Researcher: The target is a bacterial SnoaL-like domain-containing protein, and the site is a mostly helical surface with adjoining strand and loop residues.

Target sequence: MLTRVAAGALQDPAMSASQPNQDESAIRGLVEVLVRAIRTKDADLAMSVFAPEVESFDLGPGLRHGGGKPFHDRWCKLFEAYRGEIDYDVHDWVVWVGSDIAFSHSLNRTGGTSPAGEMMQRWVRWTACYRRVDGRWRIVHEHVSVPADLKSGRAMLDQQPPQGTRAA

The starting 85-residue minibinder: MDEKKRIADEAMVLAFQIAREARKDPSLEEDVEALQRAGRDSIDLRYGDPDAPEYLDALEAALDDVTIDSPKARRLRELFRRLRA

A model of the two together, with the target as the first chain:
């Protein structure tokens, strides 16, 4: 059975209020660690929430990216794109939790200052897939996307959600 | 917050802090890897089951592989002793 948990305003099919959900807590914890890692530019901490066999579909060149050193380097490149701290939020986070597989989706905002001093902000759609192996939850897959203009074939990098989204 | 979970959270933060600092010295690559394992095991204690023997055993094994002897490393070992107590 999958249990939906939303960070947004909408009423969801309820988790049992009498059941502290260790699986949900662990999965939400991975997201909190990732947010902390991005805000502090800690690539090792960011890597820690991903399984070694992770496959990432991300923005930029490459249809897919595996784990290991190249994945660590991609985190470092993201962090180098910002002067100072990164403003990072996960909004409208919803997770569906089974016994050993889970998935979540959200709108994530990255904000900050470019090396040249310009204020920057980008909203992306984030889907994450989790496995529980030997009692341990980790992200095994993620998909980061922006909308595409079907007529032009161009990525729509400046989309913003309507006001009223909720940070997780 | 549960005291064991609070201790695990601090252990997680310390383990990755030490690993980040140690990465600046290529001769400490094995210590970096051990500290990253300790950090991941601390995540599982913090957000999963803080009493799971397999997490505590894994954390102990990782810390046994760390050769760095600094105030942060000594505190990390102290936090582990408290988790095991």
């Amino acid at each position: 059975m999958l249990t939906r948990v939303a960070a947004g305003a909408l009423q969801d099919p309820a988790m049992s209020a009498s059941q502290p959900n260790q699986d949900e807590s662990a999965i939400r914890g991975l997201v909190e660690v990732l947010v902390r890692a991005i805000r502090t530019k800690d690539a090792d901490l960011a890597m820690s929430v991903f399984a070694p066999e992770v496959e990432s579909f991300d923005l930029g060149p490459g249809l897919r990216h595996g784990g290991g050193k190249p994945f660590h380097d991609r985190w470092c490149k993201l962090f180098e794109a910002y002067r100072g701290e990164i403003d990072y939020d996960v909004h409208d986070w919803v997770v569906w939790v089974g016994s050993d597989i889970a998935f979540s989706h959200s709108l994530n905002r990255t904000g900050g200052t470019s090396p040249a001093g310009e204020m920057m902000q980008r909203w992306v759609r984030w889907t994450a897939c989790y496995r529980r192996v030997d009692g341990r939850w980790r992200i095994v897959h993620e998909h980061v996307s922006v909308p595409a203009d079907l007529k032009s074939g161009r990525a729509m990098l400046d989309q913003q959600p309507p006001q009223g989204t909720r940070a997780a | 917050m549960d005291e064991k979970k609070r201790i695990a959270d601090e252990a997680m933060v310390l383990a990755f802090q030490i690993a980040r600092e140690a990465r600046k010295d290529p001769s400490l690559e094995e210590d970096v890897e051990a500290l990253q394992r300790a950090g991941r095991d601390s995540i599982d204690l913090r957000y999963g089951d803080p009493d799971a023997p397999e997490y505590l055993d894994a954390l102990e094994a990782a810390l046994d592989d760390v050769t760095i002897d600094s105030p942060k490393a000594r505190r990390l070992r102290e936090l582990f002793r408290r988790l095991r107590a």

Modeller: All structures and binding outcomes here are computed, not measured. The target offers hydrophobic V33 and L45, acidic D42 and D44, and basic R36, R136 and R138.

Researcher: The first round makes binder mutations Q36K and Y47K. Q36 hydrogen-bonds to target D44; Y47 lies against target A26, G29 and V33, sharing a backbone hydrogen bond with A26. What happens?

Modeller: Predicted binding is much weaker, with no reliable placement. Either lysine could be responsible.

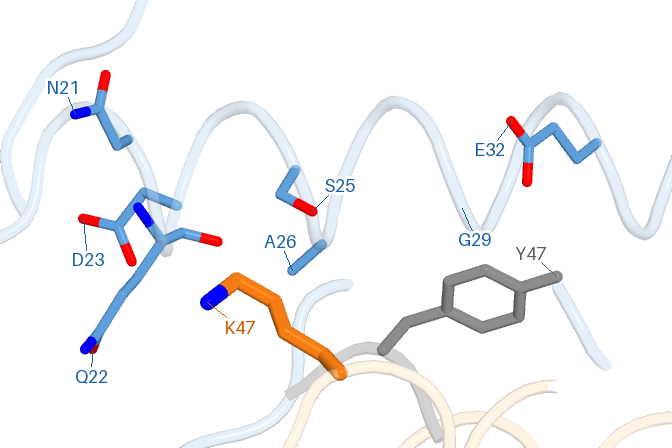
Y47K near target A26 and G29, with the old side chain gray, the new orange and target residues blue. In every panel, a dashed line is a polar contact in that particular model; the text counts only contacts that most of the models share.

Researcher: What about I43D? I43 only grazes target L30, V33 and S48.

Modeller: Predicted affinity falls sharply, and the docking becomes uncertain. A carboxylate probably pays heavily for shedding water beside those hydrophobic residues.

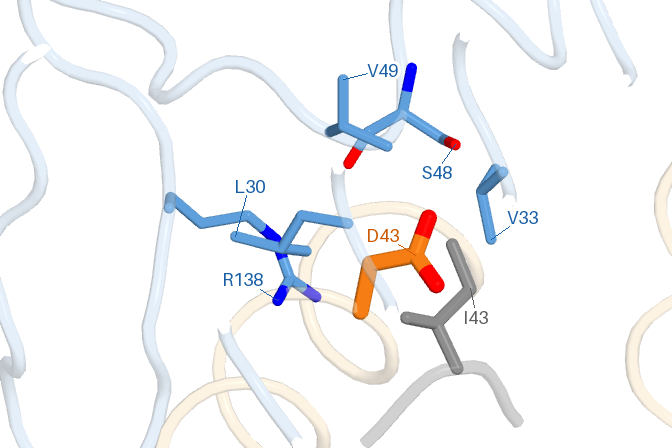
I43D overlaid on the parent's pose, near target L30, V33 and S48.

Researcher: And M12D with F16Y? M12 touches target V33, while F16 rests on target D44, L45 and S48.

Modeller: The pair is predicted to weaken binding greatly, leaving no dependable pose. Added polarity may spoil the hydrophobic contact, though neither mutation is isolated.

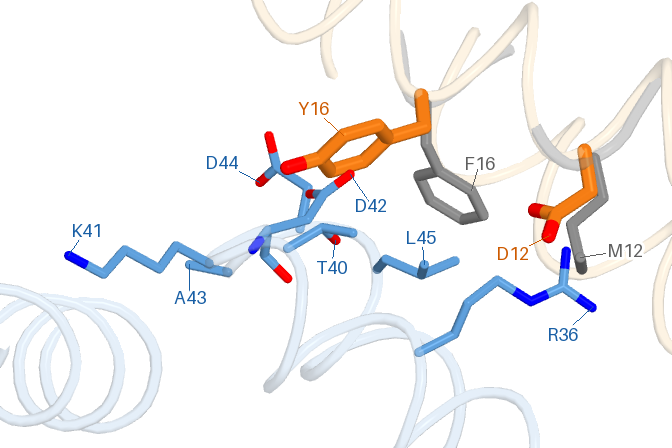
M12D and F16Y overlaid on the parent's pose, near target R36, D44 and L45.

Researcher: R23L replaces an arginine that forms a salt bridge with target D44.

Modeller: Predicted binding is far weaker, and the binder's position is unresolved. Leucine cannot pair with a charge, so that bridge probably matters.

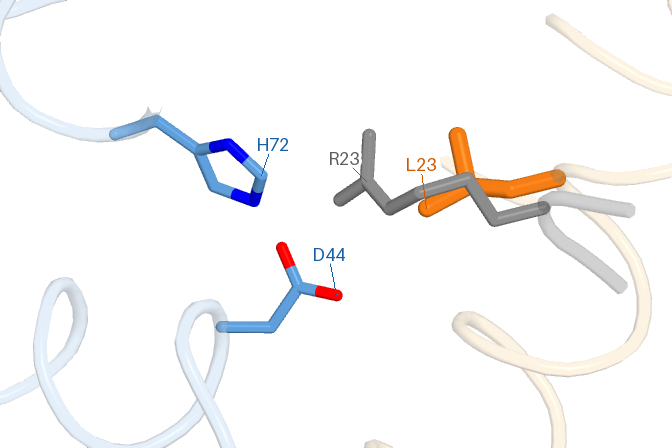
R23L near target D44 and H72.

Researcher: How does I43R fare, where isoleucine brushes target L30, V33 and S48?

Modeller: It is predicted to bind more weakly. Arginine contacts target L30 and V33 and hydrogen-bonds to the S48 backbone, but binder Q36 and R40 lose their hydrogen bonds to the target. Its bulk may displace its neighbours.

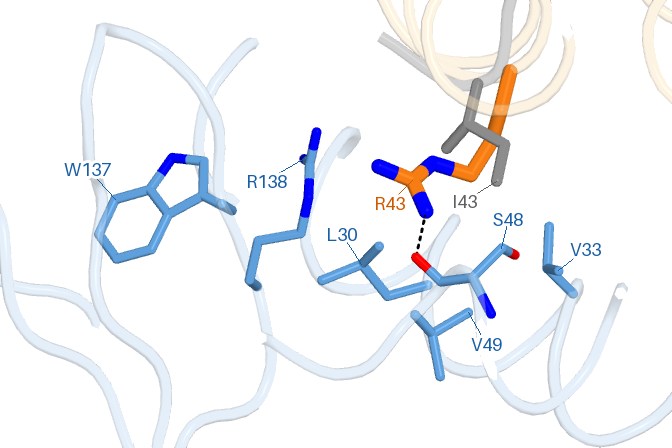
I43R near target L30, V33 and S48.

Researcher: Next come R40M and Y47R. R40 touches target S48 and hydrogen-bonds to the R138 backbone; Y47 covers target A26, G29 and V33.

Modeller: Predicted affinity falls steeply, and no clear arrangement emerges. Methionine cannot donate arginine's hydrogen bond, but either mutation might explain the loss.

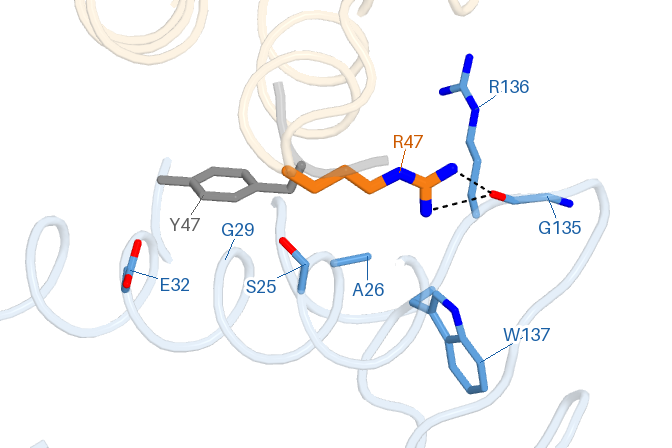
Y47R near target A26, G29 and E32.

Researcher: What of binder D44A? This aspartate forms salt bridges with target R136 and R138.

Modeller: It is predicted to diminish binding greatly. Alanine makes no lasting contact, and binder R40 and Y47 lose hydrogen bonds to the target backbone. R40 now sits near the like charge of target R138, suggesting the aspartate offset their repulsion.

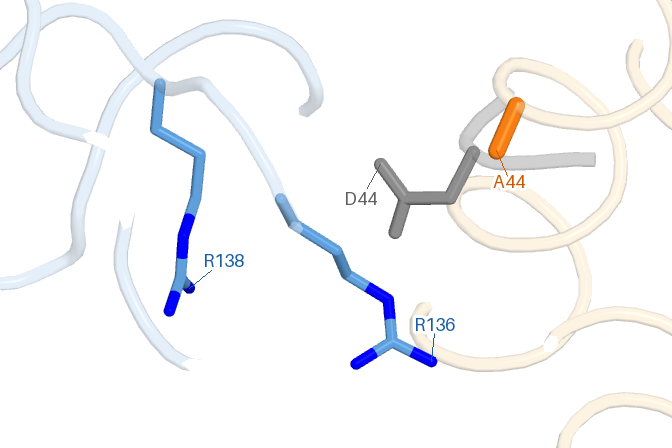
Binder D44A near target R136 and R138.

Researcher: And D44E, at that same binder aspartate bridging target R136 and R138?

Modeller: Predicted binding is weaker. Glutamate still touches R136 but bridges only R138, and the same two hydrogen bonds disappear. Keeping the charge seems to limit the damage, while the extra length fits less well.

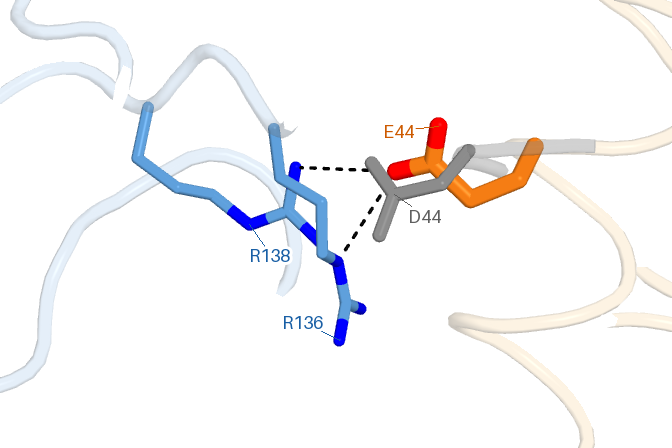
Binder D44E near target R136 and R138.

Researcher: This round combines D41E and G48V. D41 bridges to target R136; G48 has no persistent contact.

Modeller: Predicted binding is much stronger, and this becomes the parent. E41 keeps the bridge and V48 reaches target A26, although binder D44 loses its R136 bridge and Y47 its backbone hydrogen bond. Valine may add hydrophobic contact and glutamate a better reach, but their contributions cannot be separated.

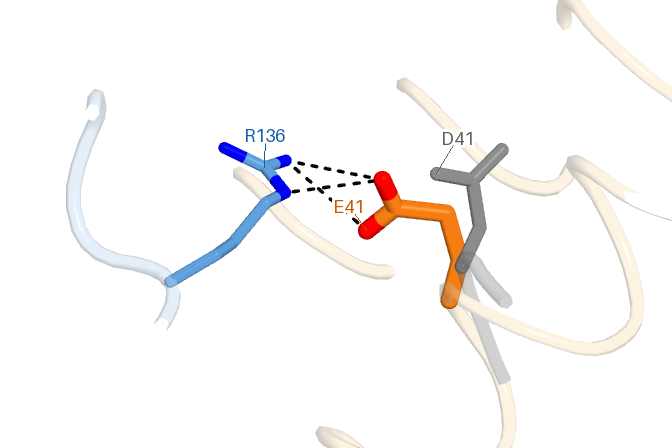
D41E beside target R136.

Researcher: What about E54Q? In this parent, E54 on the third helix lies against target R136 and forms a salt bridge with it.

Modeller: Predicted affinity falls sharply, with no trustworthy pose. Glutamine is similar in size, which points to the lost charge.

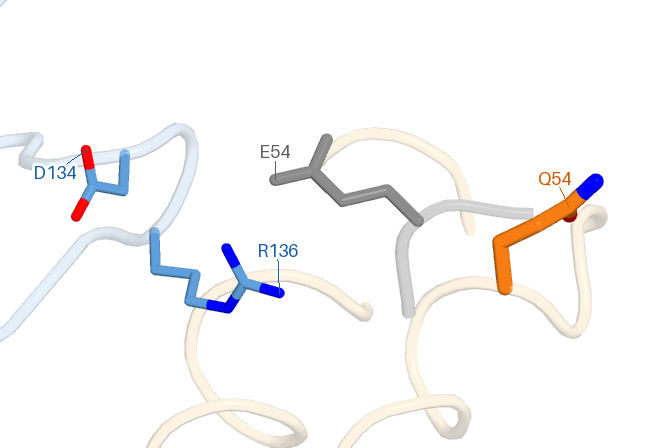
E54Q overlaid on the parent's pose, near target D134 and R136.

Researcher: F16K replaces the ring resting on target D44, L45 and S48.

Modeller: It is predicted to bind far more weakly, without a settled position. Despite the nearby acid, lysine apparently cannot replace that broad hydrophobic face.

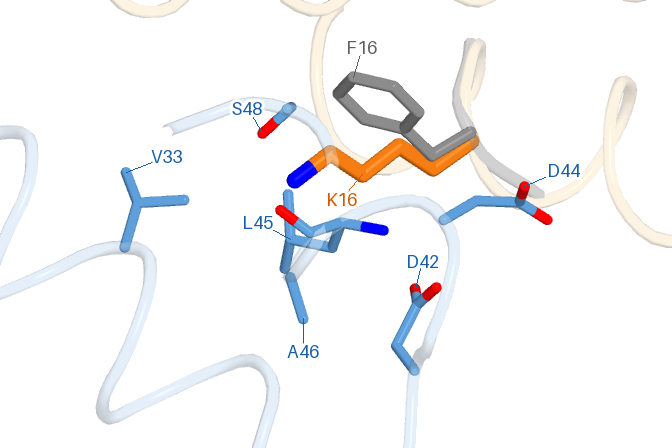
F16K overlaid on the parent's pose, near target D44, L45 and S48.

Researcher: And M12R with Y47L? M12 now touches target V33 and L45, and Y47 touches target G29, E32 and V33.

Modeller: Together they are predicted to weaken binding greatly, leaving the interface undefined. Arginine may suit the hydrophobic patch poorly, but leucine's share is unknown.

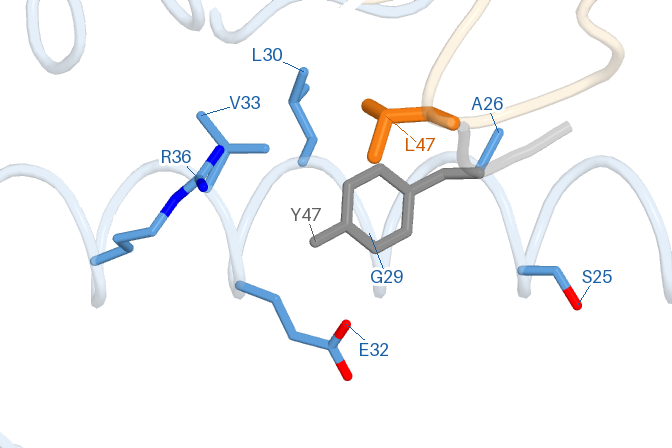
Y47L near target G29, E32 and V33.

Researcher: Next are I43T and E54D. I43 sits against target S48, and E54 pairs with target R136.

Modeller: Predicted binding is much weaker, and the placement is doubtful. Threonine offers less hydrophobic surface and aspartate less reach; either could matter.

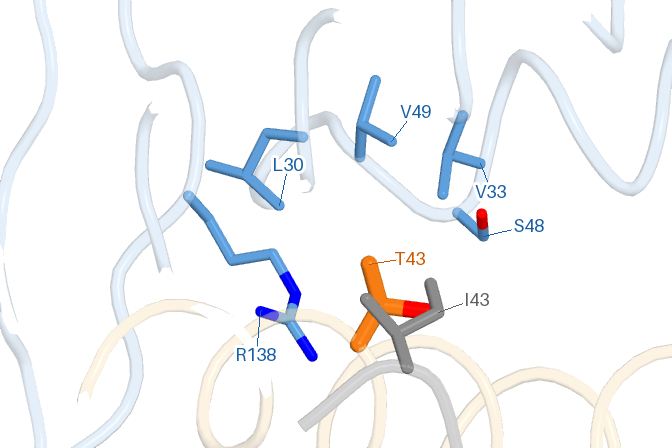
I43T overlaid on the parent's pose, near target L30, V33 and S48.

Researcher: How about M12W with E54L, changing the contacts with target V33 and L45, and with target R136?

Modeller: Predicted affinity falls a long way, with no convincing docking. Leucine removes the charge, as E54Q does, and tryptophan may also be too bulky.

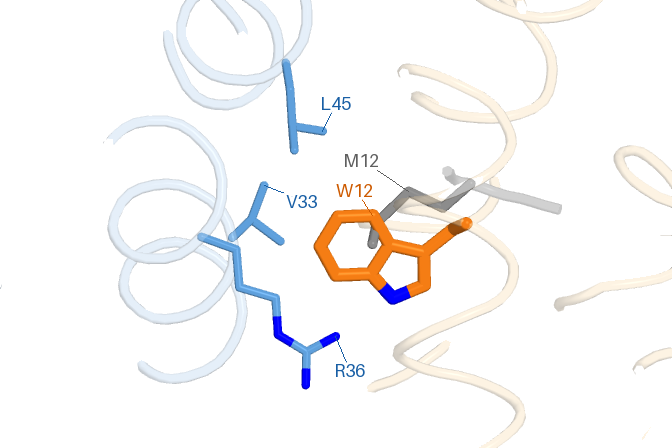
M12W near target V33, R36 and L45.

Researcher: E41T changes the other glutamate bridging to target R136.

Modeller: It is predicted to diminish binding greatly. Threonine hydrogen-bonds to R136 and binder D44 regains its bridge there, but binder Y55 loses its R136 contact and R40 lies near positive target R138. This basic patch probably needs the extra acid.

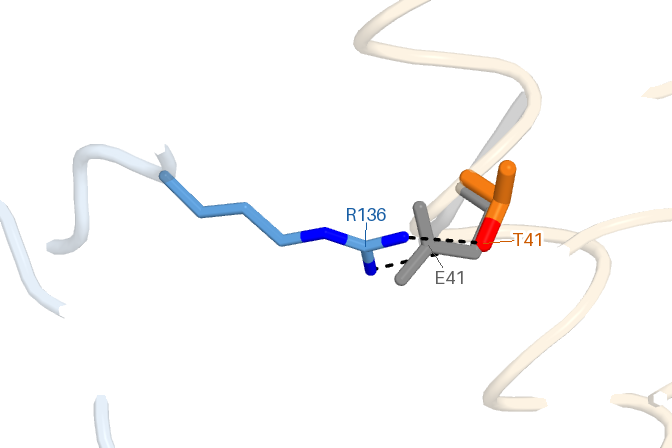
E41T beside target R136.

Researcher: What does Y47N do, where tyrosine lies over target G29, E32 and V33?

Modeller: It is predicted to strengthen binding and is carried forward. Asparagine touches only G29, while binder R46 gains a salt bridge with target E32 and contact with V33, despite nearing positive R36. The smaller residue may make room for R46.

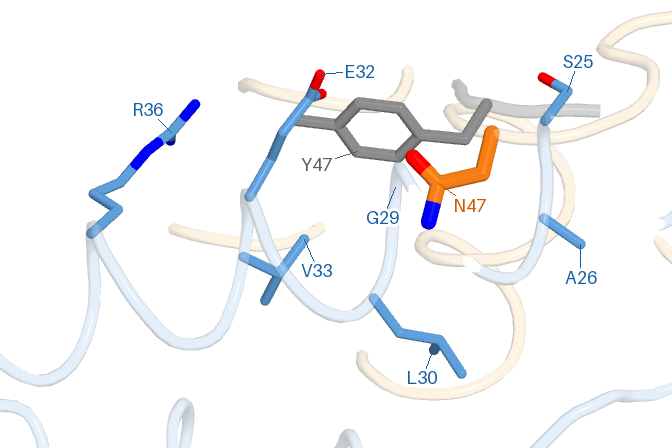
Y47N near target G29, E32 and V33.

Researcher: Then R46K replaces that arginine contacting target E32 and V33.

Modeller: Predicted affinity falls. Lysine only skims target V33 and R36, and the bridge is gone, suggesting that arginine's reach and shape matter beyond its charge.

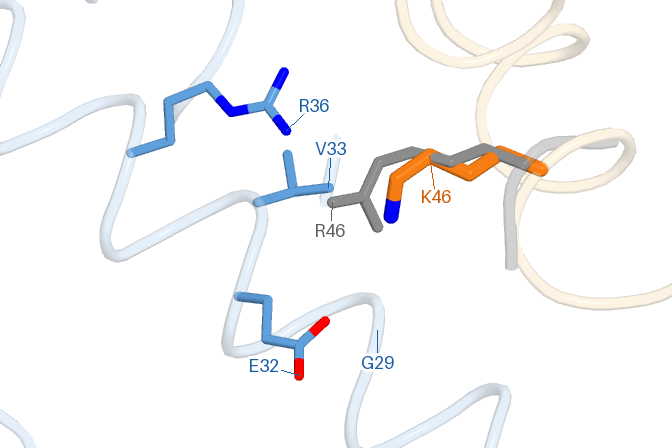
R46K near target E32, V33 and R36.

Researcher: And M12Q with V48M? M12 touches target V33 and L45; V48 now touches target Q22.

Modeller: Predicted binding is far weaker. Q12 keeps target L45 and hydrogen-bonds to target S48 but loses V33, while M48 meets target A26 and W137. Binder I43 shifts from target S48 to L30, and R20 gains a bridge to target D44. With such gains, the contacts do not readily explain the drop.

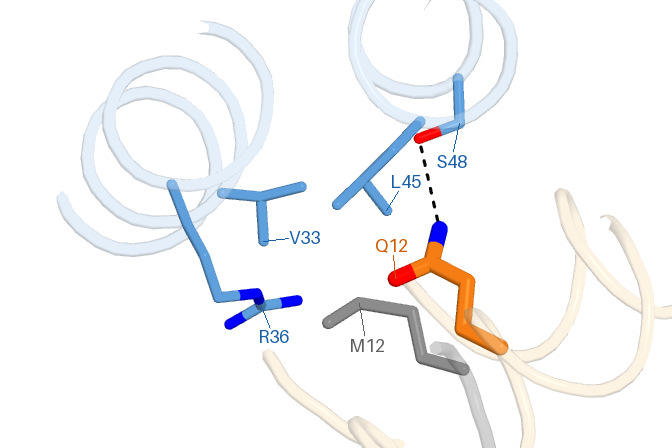
M12Q near target V33, L45 and S48.

Researcher: Which design comes out best?

Modeller: The one carrying D41E, G48V and Y47N. It is predicted to bind much more tightly than the start, with a confidently modelled interface.

Its sequence: MDEKKRIADEAMVLAFQIAREARKDPSLEEDVEALQRAGRESIDLRNVDPDAPEYLDALEAALDDVTIDSPKARRLRELFRRLRA

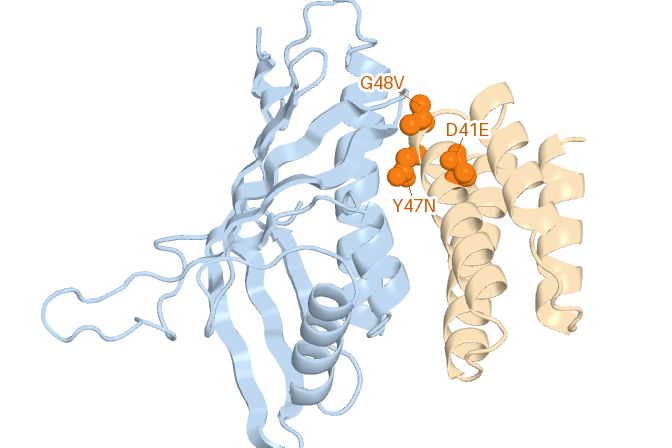
The final complex, with the target pale blue, the binder pale orange and side chains differing from the start as orange spheres.

Researcher: So what does this target want from a binder?

Modeller: The predictions favor hydrophobic M12, F16 and I43 against target V33, L45 and S48, surrounded by complementary charges. Binder R20, R23 and R46 pair with target D42, D44 and E32 respectively, and binder D9 with target R36, though D9 and R20 are never varied. Around target R136 and R138, they favor acids at binder positions 41, 44 and 54, with aspartate at 44. Binder R40 and Y55 add hydrogen bonds to the target backbone.

They also prefer asparagine to tyrosine at binder 47, and support valine at 48, though only as tested alongside E41. They argue against neutralizing those acids, removing R23, shortening R46, or placing a charge at 16 or 43. Replacing M12 looks risky too, but that evidence comes entirely from paired mutations.